Client: An arginine stands out on one of the target's helices, beside a strand with an exposed edge. How does a minibinder fit a site like that? The target is an RNase H type-1 domain-containing protein from Acer saccharum, possibly just one domain of it: MEDEQASEFQWKLHVDGSSNTHGSGAGIVITTPEGDAVECAMRFDFKATNNQAEYEALLAGLRVCIALGADELEIYSDSQVVVNQVLDEYQAREEHTIAYLDIAKRLLRKFKMYKIR

My 68-residue starting binder is this: QKIKIDTPYSKGNGPYYASVEVKASKGLFKKAVKAVLLDALEKAEEELSEEDFKEFMEKLFKNFKENQ

A model of the two together, with the target as the first chain:
């Protein structure tokens, strides 16, 4: 049972990946409990699918959160597919997606507590 | 403070790269940059040939020199 959201005292991670005819990239914003921020902007020199861009953003964001010492993390993703795969509500069937999910779950185990929505 | 770091990816005829621009408050910058760098180094070790790894390392050091 989740007791509550303590967002003002939690780390927050927002991720946003996209791919279009002008390029592939991702945005990452991490907010500390004190309200400080880390921003990462990714640009790929190869054509990434939207799913790939979203997972790359998630993984990069999680790695930075771990390095900053985040222990209780609220994660916001614009990709409902990624959210539902991480929550085990959707099964990942494609080999690349399974690999991304394995890495994501390994990183998520490093946090004391997390939410993804 | 900000810095841009290239992270290698291997895809067929690679290597390919992602440019990661990191912006952070002063107290967070070193740790955030370290995280991105360590990930880039791990990927470089795993994905690149010896020759490409040397080139990656040369570009990485040059990039840091130019951004200081």
């Amino acid at each position: 049972m989740e007791d509550e959201q303590a967002s003002e005292f939690q780390w927050k991670l927002h991720v946003d990946g996209s791919s279009n005819t002008h390029g592939s990239g991702a945005g990452i914003v991490i907010t500390t409990p004190e309200g400080d921020a880390v921003e990462c902007a990714m640009r790929f020199d190869f054509k990434a699918t939207n799913n790939q861009a979203e997972y790359e953003a998630l993984l990069a964001g999680l790695r930075v959160c771990i390095a900053l010492g985040a222990d209780e993390l609220e994660i916001y993703s614009d990709s409902q597919v990624v959210v539902n795969q991480v929550l085990d509500e959707y099964q990942a069937r494609e080999e690349h997606t399974i690999a991304y999910l394995d890495i994501a779950k390994r990183l998520l185990r490093k946090f004391k507590m997390y939410k993804i929505r | 403070q900000k810095i841009k770091i290239d992270t290698p990816y291997s895809k067929g005829n690679g290597p390919y790269y992602a440019s990661v621009e990191v912006k952070a408050s002063k107290g967070l910058f070193k740790k955030a940059v370290k995280a991105v760098l360590l990930d880039a180094l791990e990927k470089a070790e795993e994905e690149l040939s010896e020759e490409d790894f040397k080139e990656f390392m040369e570009k990485l050091f040059k990039n840091f020199k130019e951004n200081q």

Consultant: Every structure and change in binding here is a computational prediction, not an observation. The binder's second strand runs alongside target residues Glu39 to Arg43, while its helix faces target Val64, Leu68 and your arginine, Arg63. Each design is compared with the template, meaning the best design so far, initially your starting binder.

Client: What do A18F and K31Y do?

Consultant: That design is predicted to bind worse. On the binder's strand, Phe18 meets target Phe44 just as alanine does. On its helix, Tyr31 only grazes target Leu68, which lysine rests against. Binder Leu28 also loses Leu68, so the added bulk seems to bring no better fit.

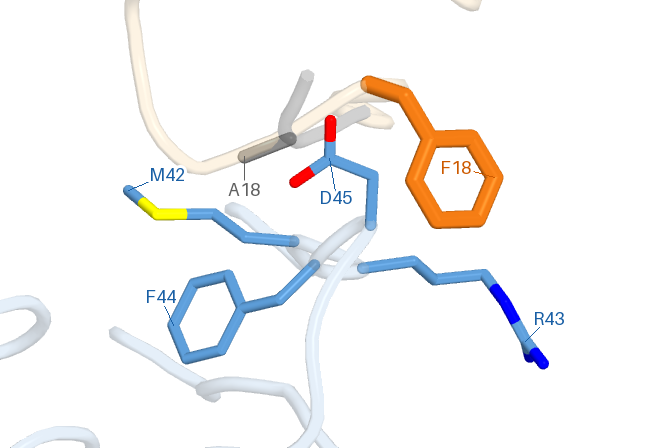
A18F beside target Arg43 and Phe44, with the old side chain gray, the new one orange and target residues blue. Throughout, dashed lines are the polar contacts of just the one model drawn; the description keeps to bonds found in a majority of the models.

Client: And S19E, A35E and K43Q?

Consultant: They come out far behind in the prediction, with no reliable placement of the binder. In the template, strand residue Ser19 bonds to the backbone of target Arg43, while the helix sets Ala35 against target Val64 and Lys43 near the like-charged Arg63. Pressing glutamate against valine could be costly, but that edit isn't tested alone.

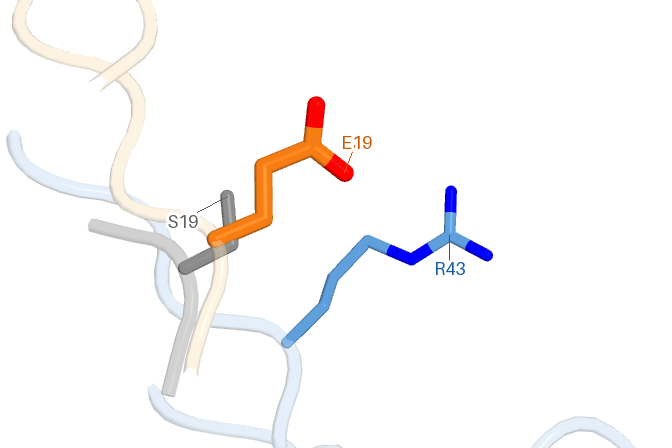
S19E near target Arg43.

Client: How about Y9H, S19P and L28A?

Consultant: This design underperforms badly in silico, and its position is uncertain. Binder loop residue Tyr9 originally touches target Phe46 and hydrogen-bonds to Glu56. Leu28, in another loop, nestles among target Thr32, Asp36, Val38 and Leu68. Smaller side chains may leave both spots underfilled, while proline lacks the backbone NH used in strand pairing.

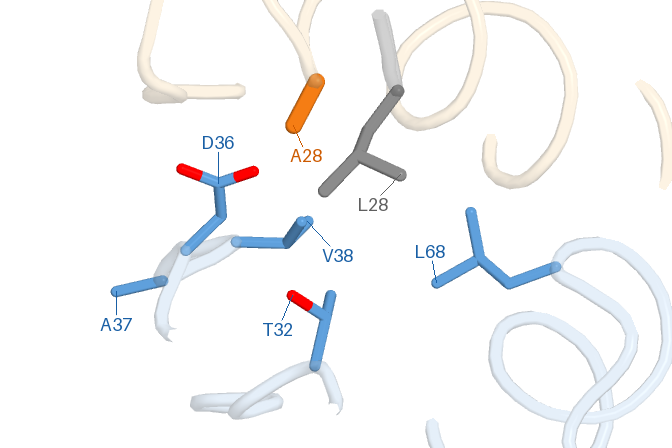
L28A among target Thr32, Asp36, Val38 and Leu68.

Client: What if S19P comes with A24G and L28M?

Consultant: Binding is predicted to be worse. Binder Pro19 loses the backbone bond to target Arg43, and Gly24, at the strand's end, gives up alanine's contact with target Val38. Met28 keeps leucine's partners. Interrupted strand pairing is a plausible cause.

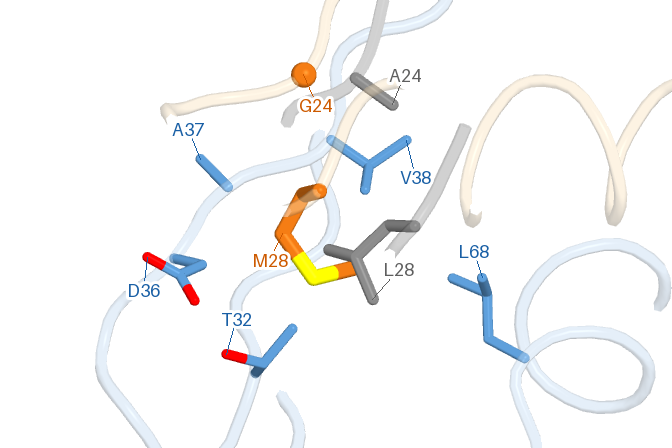
L28M and A24G near target Val38 and Leu68.

Client: What about D39Y and K43Q, in the binder's helix?

Consultant: The pair comes out behind in the prediction. Binder Tyr39 lies against target Ala60 and Arg63 but gives up aspartate's salt bridge to that arginine. Gln43 removes a like charge near Arg63, yet finds no lasting partner. Either edit could be responsible.

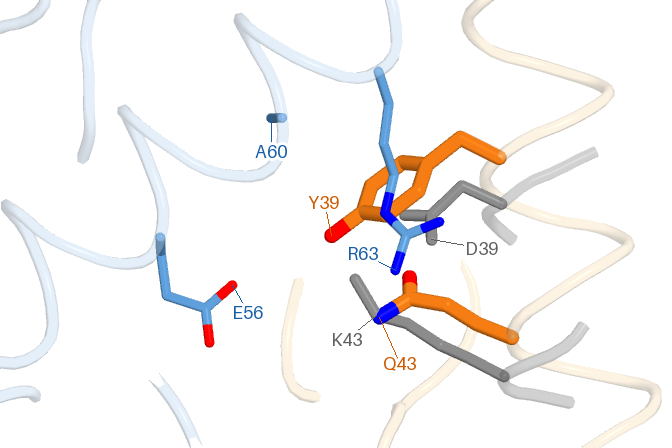
D39Y and K43Q facing target Glu56, Ala60 and Arg63.

Client: And Y9K with Y16N, in the loop before the pairing strand?

Consultant: They underperform in silico. Binder Lys9 loses tyrosine's hold on target Phe46 and Glu56, and Asn16 only brushes Asp45 and Phe46, where its tyrosine rests. Removing both rings probably leaves this end of the site poorly covered.

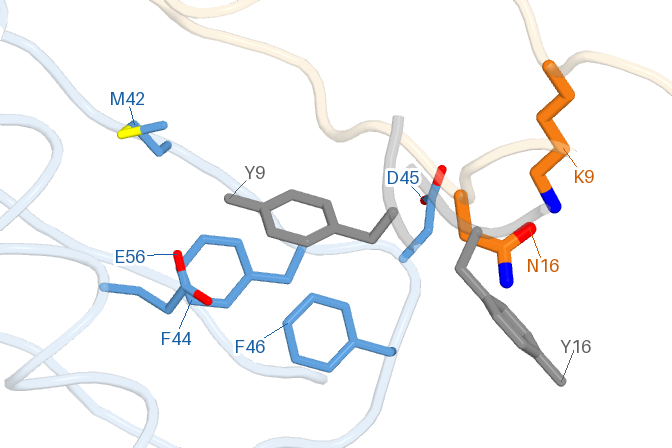
Y16N and Y9K near target Asp45, Phe46 and Glu56.

Client: How do A24D, S25Y and K31M fare?

Consultant: They are predicted to bind far worse, with no trustworthy arrangement of the complex. Binder Ala24 normally sits against target Val38, loop residue Ser25 skims Asp36 and Ala37, and Lys31 touches Leu68. An aspartate between a greasy valine and a nearby acid looks unfavorable, though the other edits may contribute.

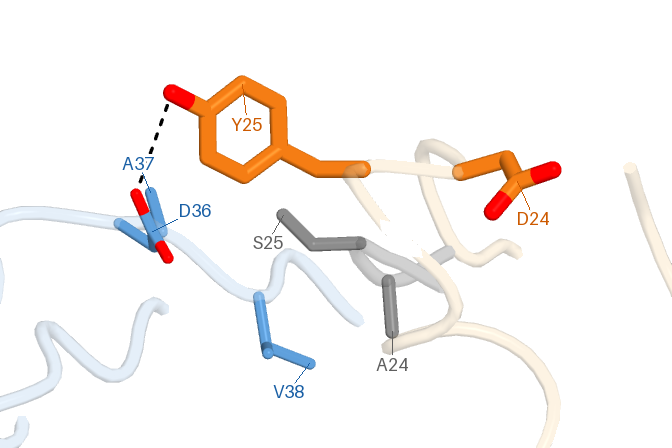
S25Y and A24D beside target Asp36, Ala37 and Val38.

Client: What happens with S25P and D39I?

Consultant: This design comes out ahead in the prediction and becomes the template. Binder Pro25 settles against target Asp36, which serine hardly reaches, and may stiffen the loop. Ile39 trades the salt bridge for packing against target Ala60 and Arg63, whose long carbon stem can suit a hydrophobic neighbor. Elsewhere, binder Tyr9 leaves target Phe46 and Glu56, while binder Ser10 and Tyr16 gain hydrogen bonds to Asp45. Neither edit can take sole credit.

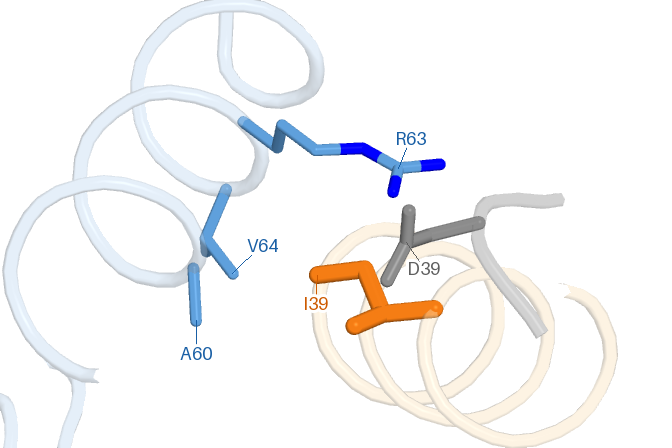
D39I beside target Ala60, Arg63 and Val64.

Client: On that template, what do V20A and K23S do?

Consultant: The prediction puts them behind. Both are on the binder's strand. Ala20 barely reaches target Met42, which valine packs against. Ser23 keeps the backbone bond to target Glu39 but loses lysine's packing there. Backbone pairing apparently needs support from side chains.

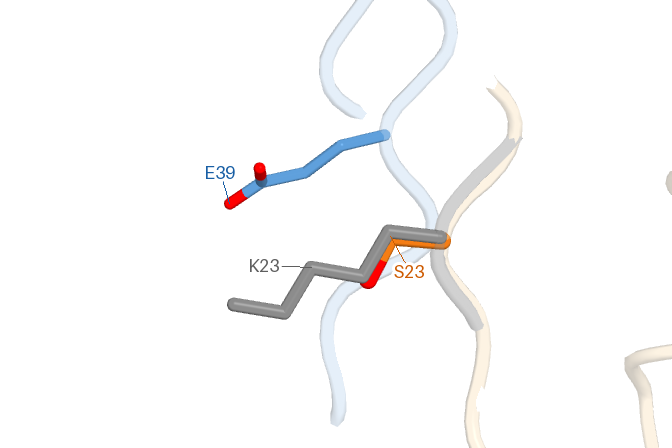
K23S next to target Glu39.

Client: And G12I, V22I and I39F?

Consultant: That design underperforms by a wide margin in silico. Binder position 12, in the loop, goes from grazing target Asp45 to grazing His96, and binder Ser10 and Tyr16 lose their bonds to Asp45. On the strand, Ile22 meets target Cys40 more fully than valine, but Phe39 keeps only Arg63 and loses Ala60. A disturbed loop or an ill-fitting ring could explain it.

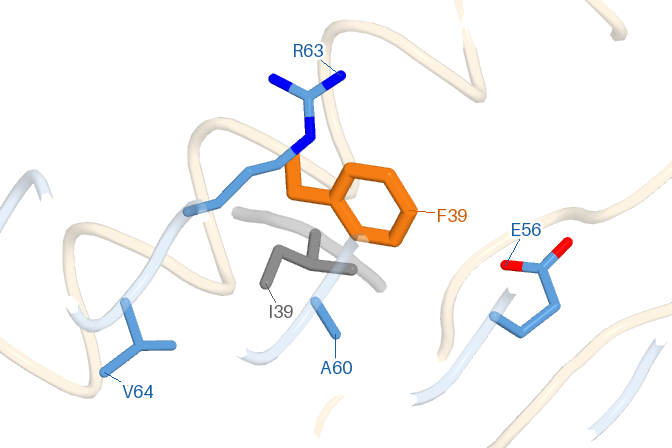
I39F near target Ala60 and Arg63.

Client: What about Y9K, K23N and A24M?

Consultant: Predicted binding is much worse, and no dependable pose emerges. Binder Tyr9 has no steady partner in this template, so suspicion falls on the strand. Asparagine may not reproduce Lys23's packing on target Glu39, and methionine may be too long for Ala24's spot against Val38.

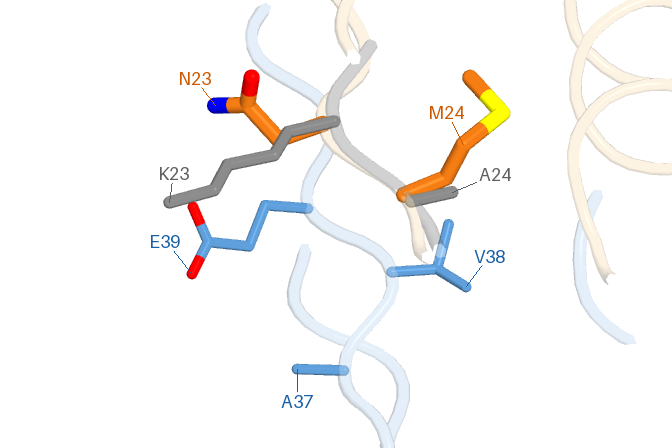
K23N and A24M beside target Ala37, Val38 and Glu39.

Client: How about P15R, Y16F and V20L?

Consultant: These outperform the template in silico, and all are carried forward. In the binder's loop, position 15 goes from brushing target Phe46 to brushing Asp45, and Phe16 loses tyrosine's contacts with Asp45. Leu20 keeps valine's partner, target Met42. Around it, binder Ala18, Val22 and Ile39 gain packing on target Phe44, Cys40 and Met42, respectively. A snugger hydrophobic center may be the reason, though leucine's share isn't isolated.

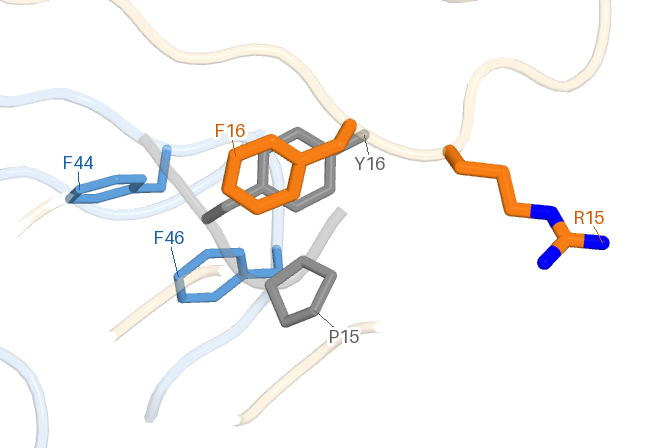
Y16F and P15R near target Phe44 and Phe46, with the old binder laid onto the new pose.

Client: What do A18P and E47F give?

Consultant: They fall far behind in the prediction. Binder Pro18 loses alanine's contact with target Phe44 and only skims Arg43. On the binder's helix, Phe47 touches target Phe46, as glutamate already does. Proline may distort the start of the strand, with the new ring offering little in return.

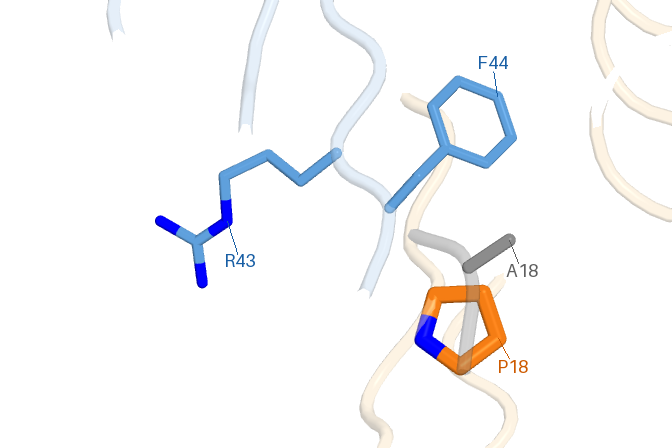
A18P beside target Arg43 and Phe44.

Client: And Y17H with A24G?

Consultant: They come out about level in the prediction, so the template stays. In the binder's loop, His17 keeps tyrosine's backbone pairing with target Asp45 and adds another hydrogen bond to it. Gly24 loosens the contact with target Val38. The effects may cancel, or both may be small.

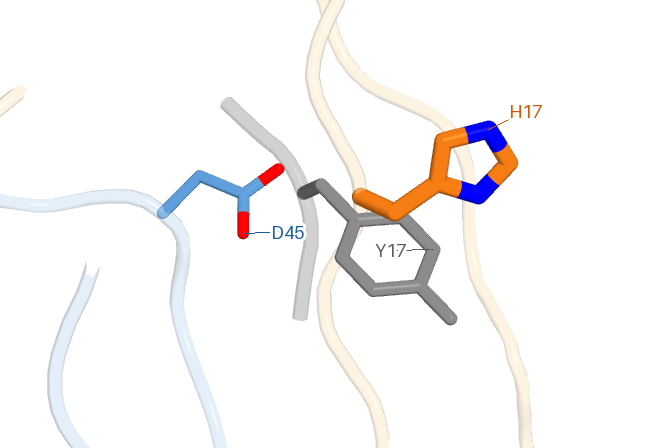
Y17H next to target Asp45.

Client: What about A18M and E42R?

Consultant: This pair is predicted to bind worse. Binder Met18 still touches target Phe44, but binder Ala40 no longer does, which suggests crowding. On the binder's helix, Glu42 forms a salt bridge with target Arg63. Arg42 packs there instead, putting positive charge beside positive charge.

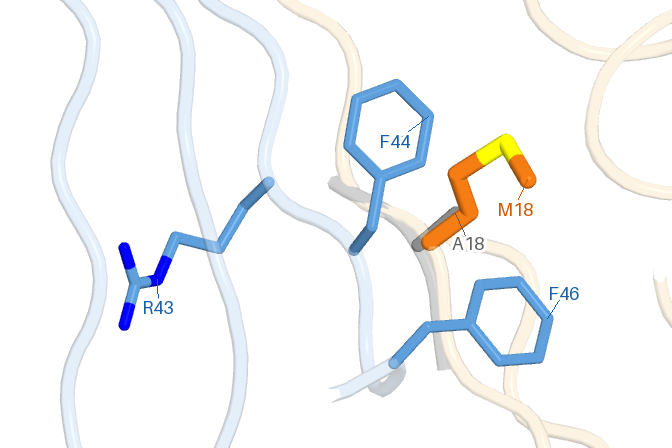
A18M near target Arg43, Phe44 and Phe46.

Client: How do V22N and K23V turn out?

Consultant: They underperform heavily in silico, and the binder shifts. Its residues 22 and 23 leave target Cys40 and Glu39, ending up in faint contact with Ala37 and Asp36. Binder Ala18, Ser19 and Leu20 lose their partners too. Polar asparagine in a hydrophobic position may help unseat the strand, though the loss of lysine could also matter.

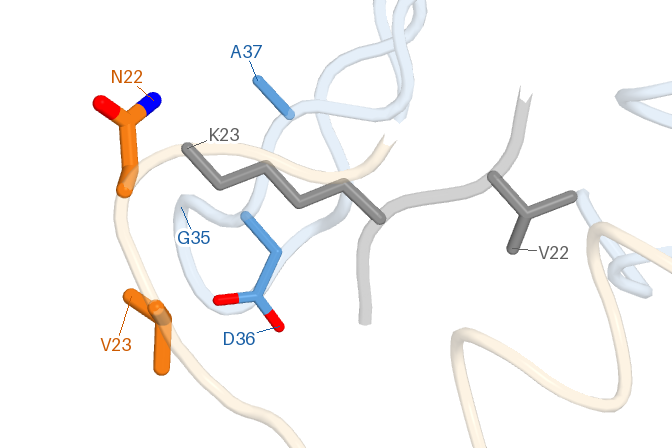
K23V and V22N near target Asp36 and Ala37, with the old binder laid onto the new pose.

Client: And F16W, L20W and K43R?

Consultant: The design comes out behind in the prediction. Binder Trp16 gains packing and a backbone bond at target Asp45, which phenylalanine lacks. Trp20 still meets target Met42, but binder Ile39 loses that residue, and binder Ala18 and Ala40 lose target Phe44. Binder Arg43 retains the salt bridge that lysine makes to target Glu56 in this template, without lysine's packing on Phe44 and Phe46. Larger side chains may be prying the center apart.

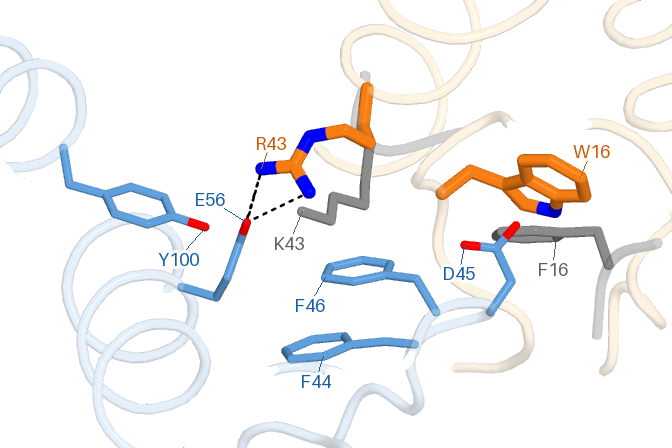
K43R and F16W near target Phe44, Asp45, Phe46 and Glu56.

Client: Which design is best overall?

Consultant: The one carrying P15R, Y16F, V20L, S25P and D39I. It is predicted to bind far better than the starting binder, with a confidently modelled interface. Its sequence is: QKIKIDTPYSKGNGRFYASLEVKAPKGLFKKAVKAVLLIALEKAEEELSEEDFKEFMEKLFKNFKENQ

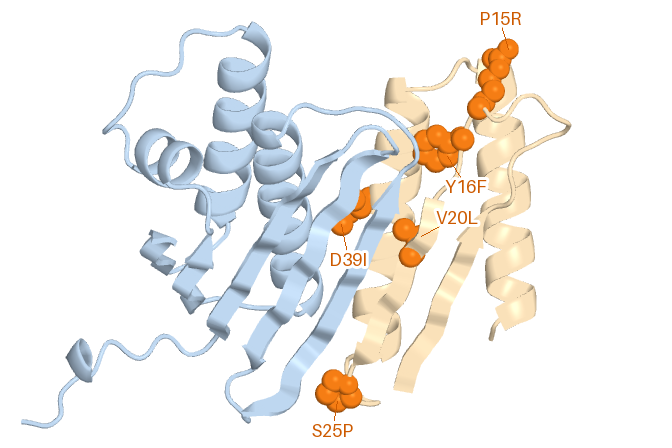
The whole final complex, with the target pale blue, the binder pale orange and side chains that differ from the start as orange spheres.

Client: So what does this target want from a binder?

Consultant: The predictions favor an unbroken strand, with binder Ser19, Glu21 and Lys23 pairing with the backbone of target Arg43, Ala41 and Glu39, and binder Tyr17 extending that pairing to Asp45. The side chains between them are hydrophobic and modest in size: binder Ala18 on target Phe44, Leu20 on Met42, Val22 on Cys40 and Ala24 on Val38. Beyond the strand, binder Pro25 rests on target Asp36, and Leu28 on Val38 and Leu68.

On the binder's helix, they favor compact nonpolar residues, with Ala35, Val36 and Ala40 covering target Val64, Cys40 and Phe44, and Ile39 spanning Met42, Ala60 and Arg63. Complementary charges border that patch, with binder Glu42 meeting target Arg63 and binder Lys43 meeting Glu56.

Since the edits come in groups, the warnings are inferences. In the binder, the predictions argue against proline at 18 or 19, bulk at 18 or 24, a very small or very large residue at 20, and aromatic rings at 39. They also discourage shortening Lys23, placing polar groups at 22, 24 or 35, and pointing a positive charge at target Arg63.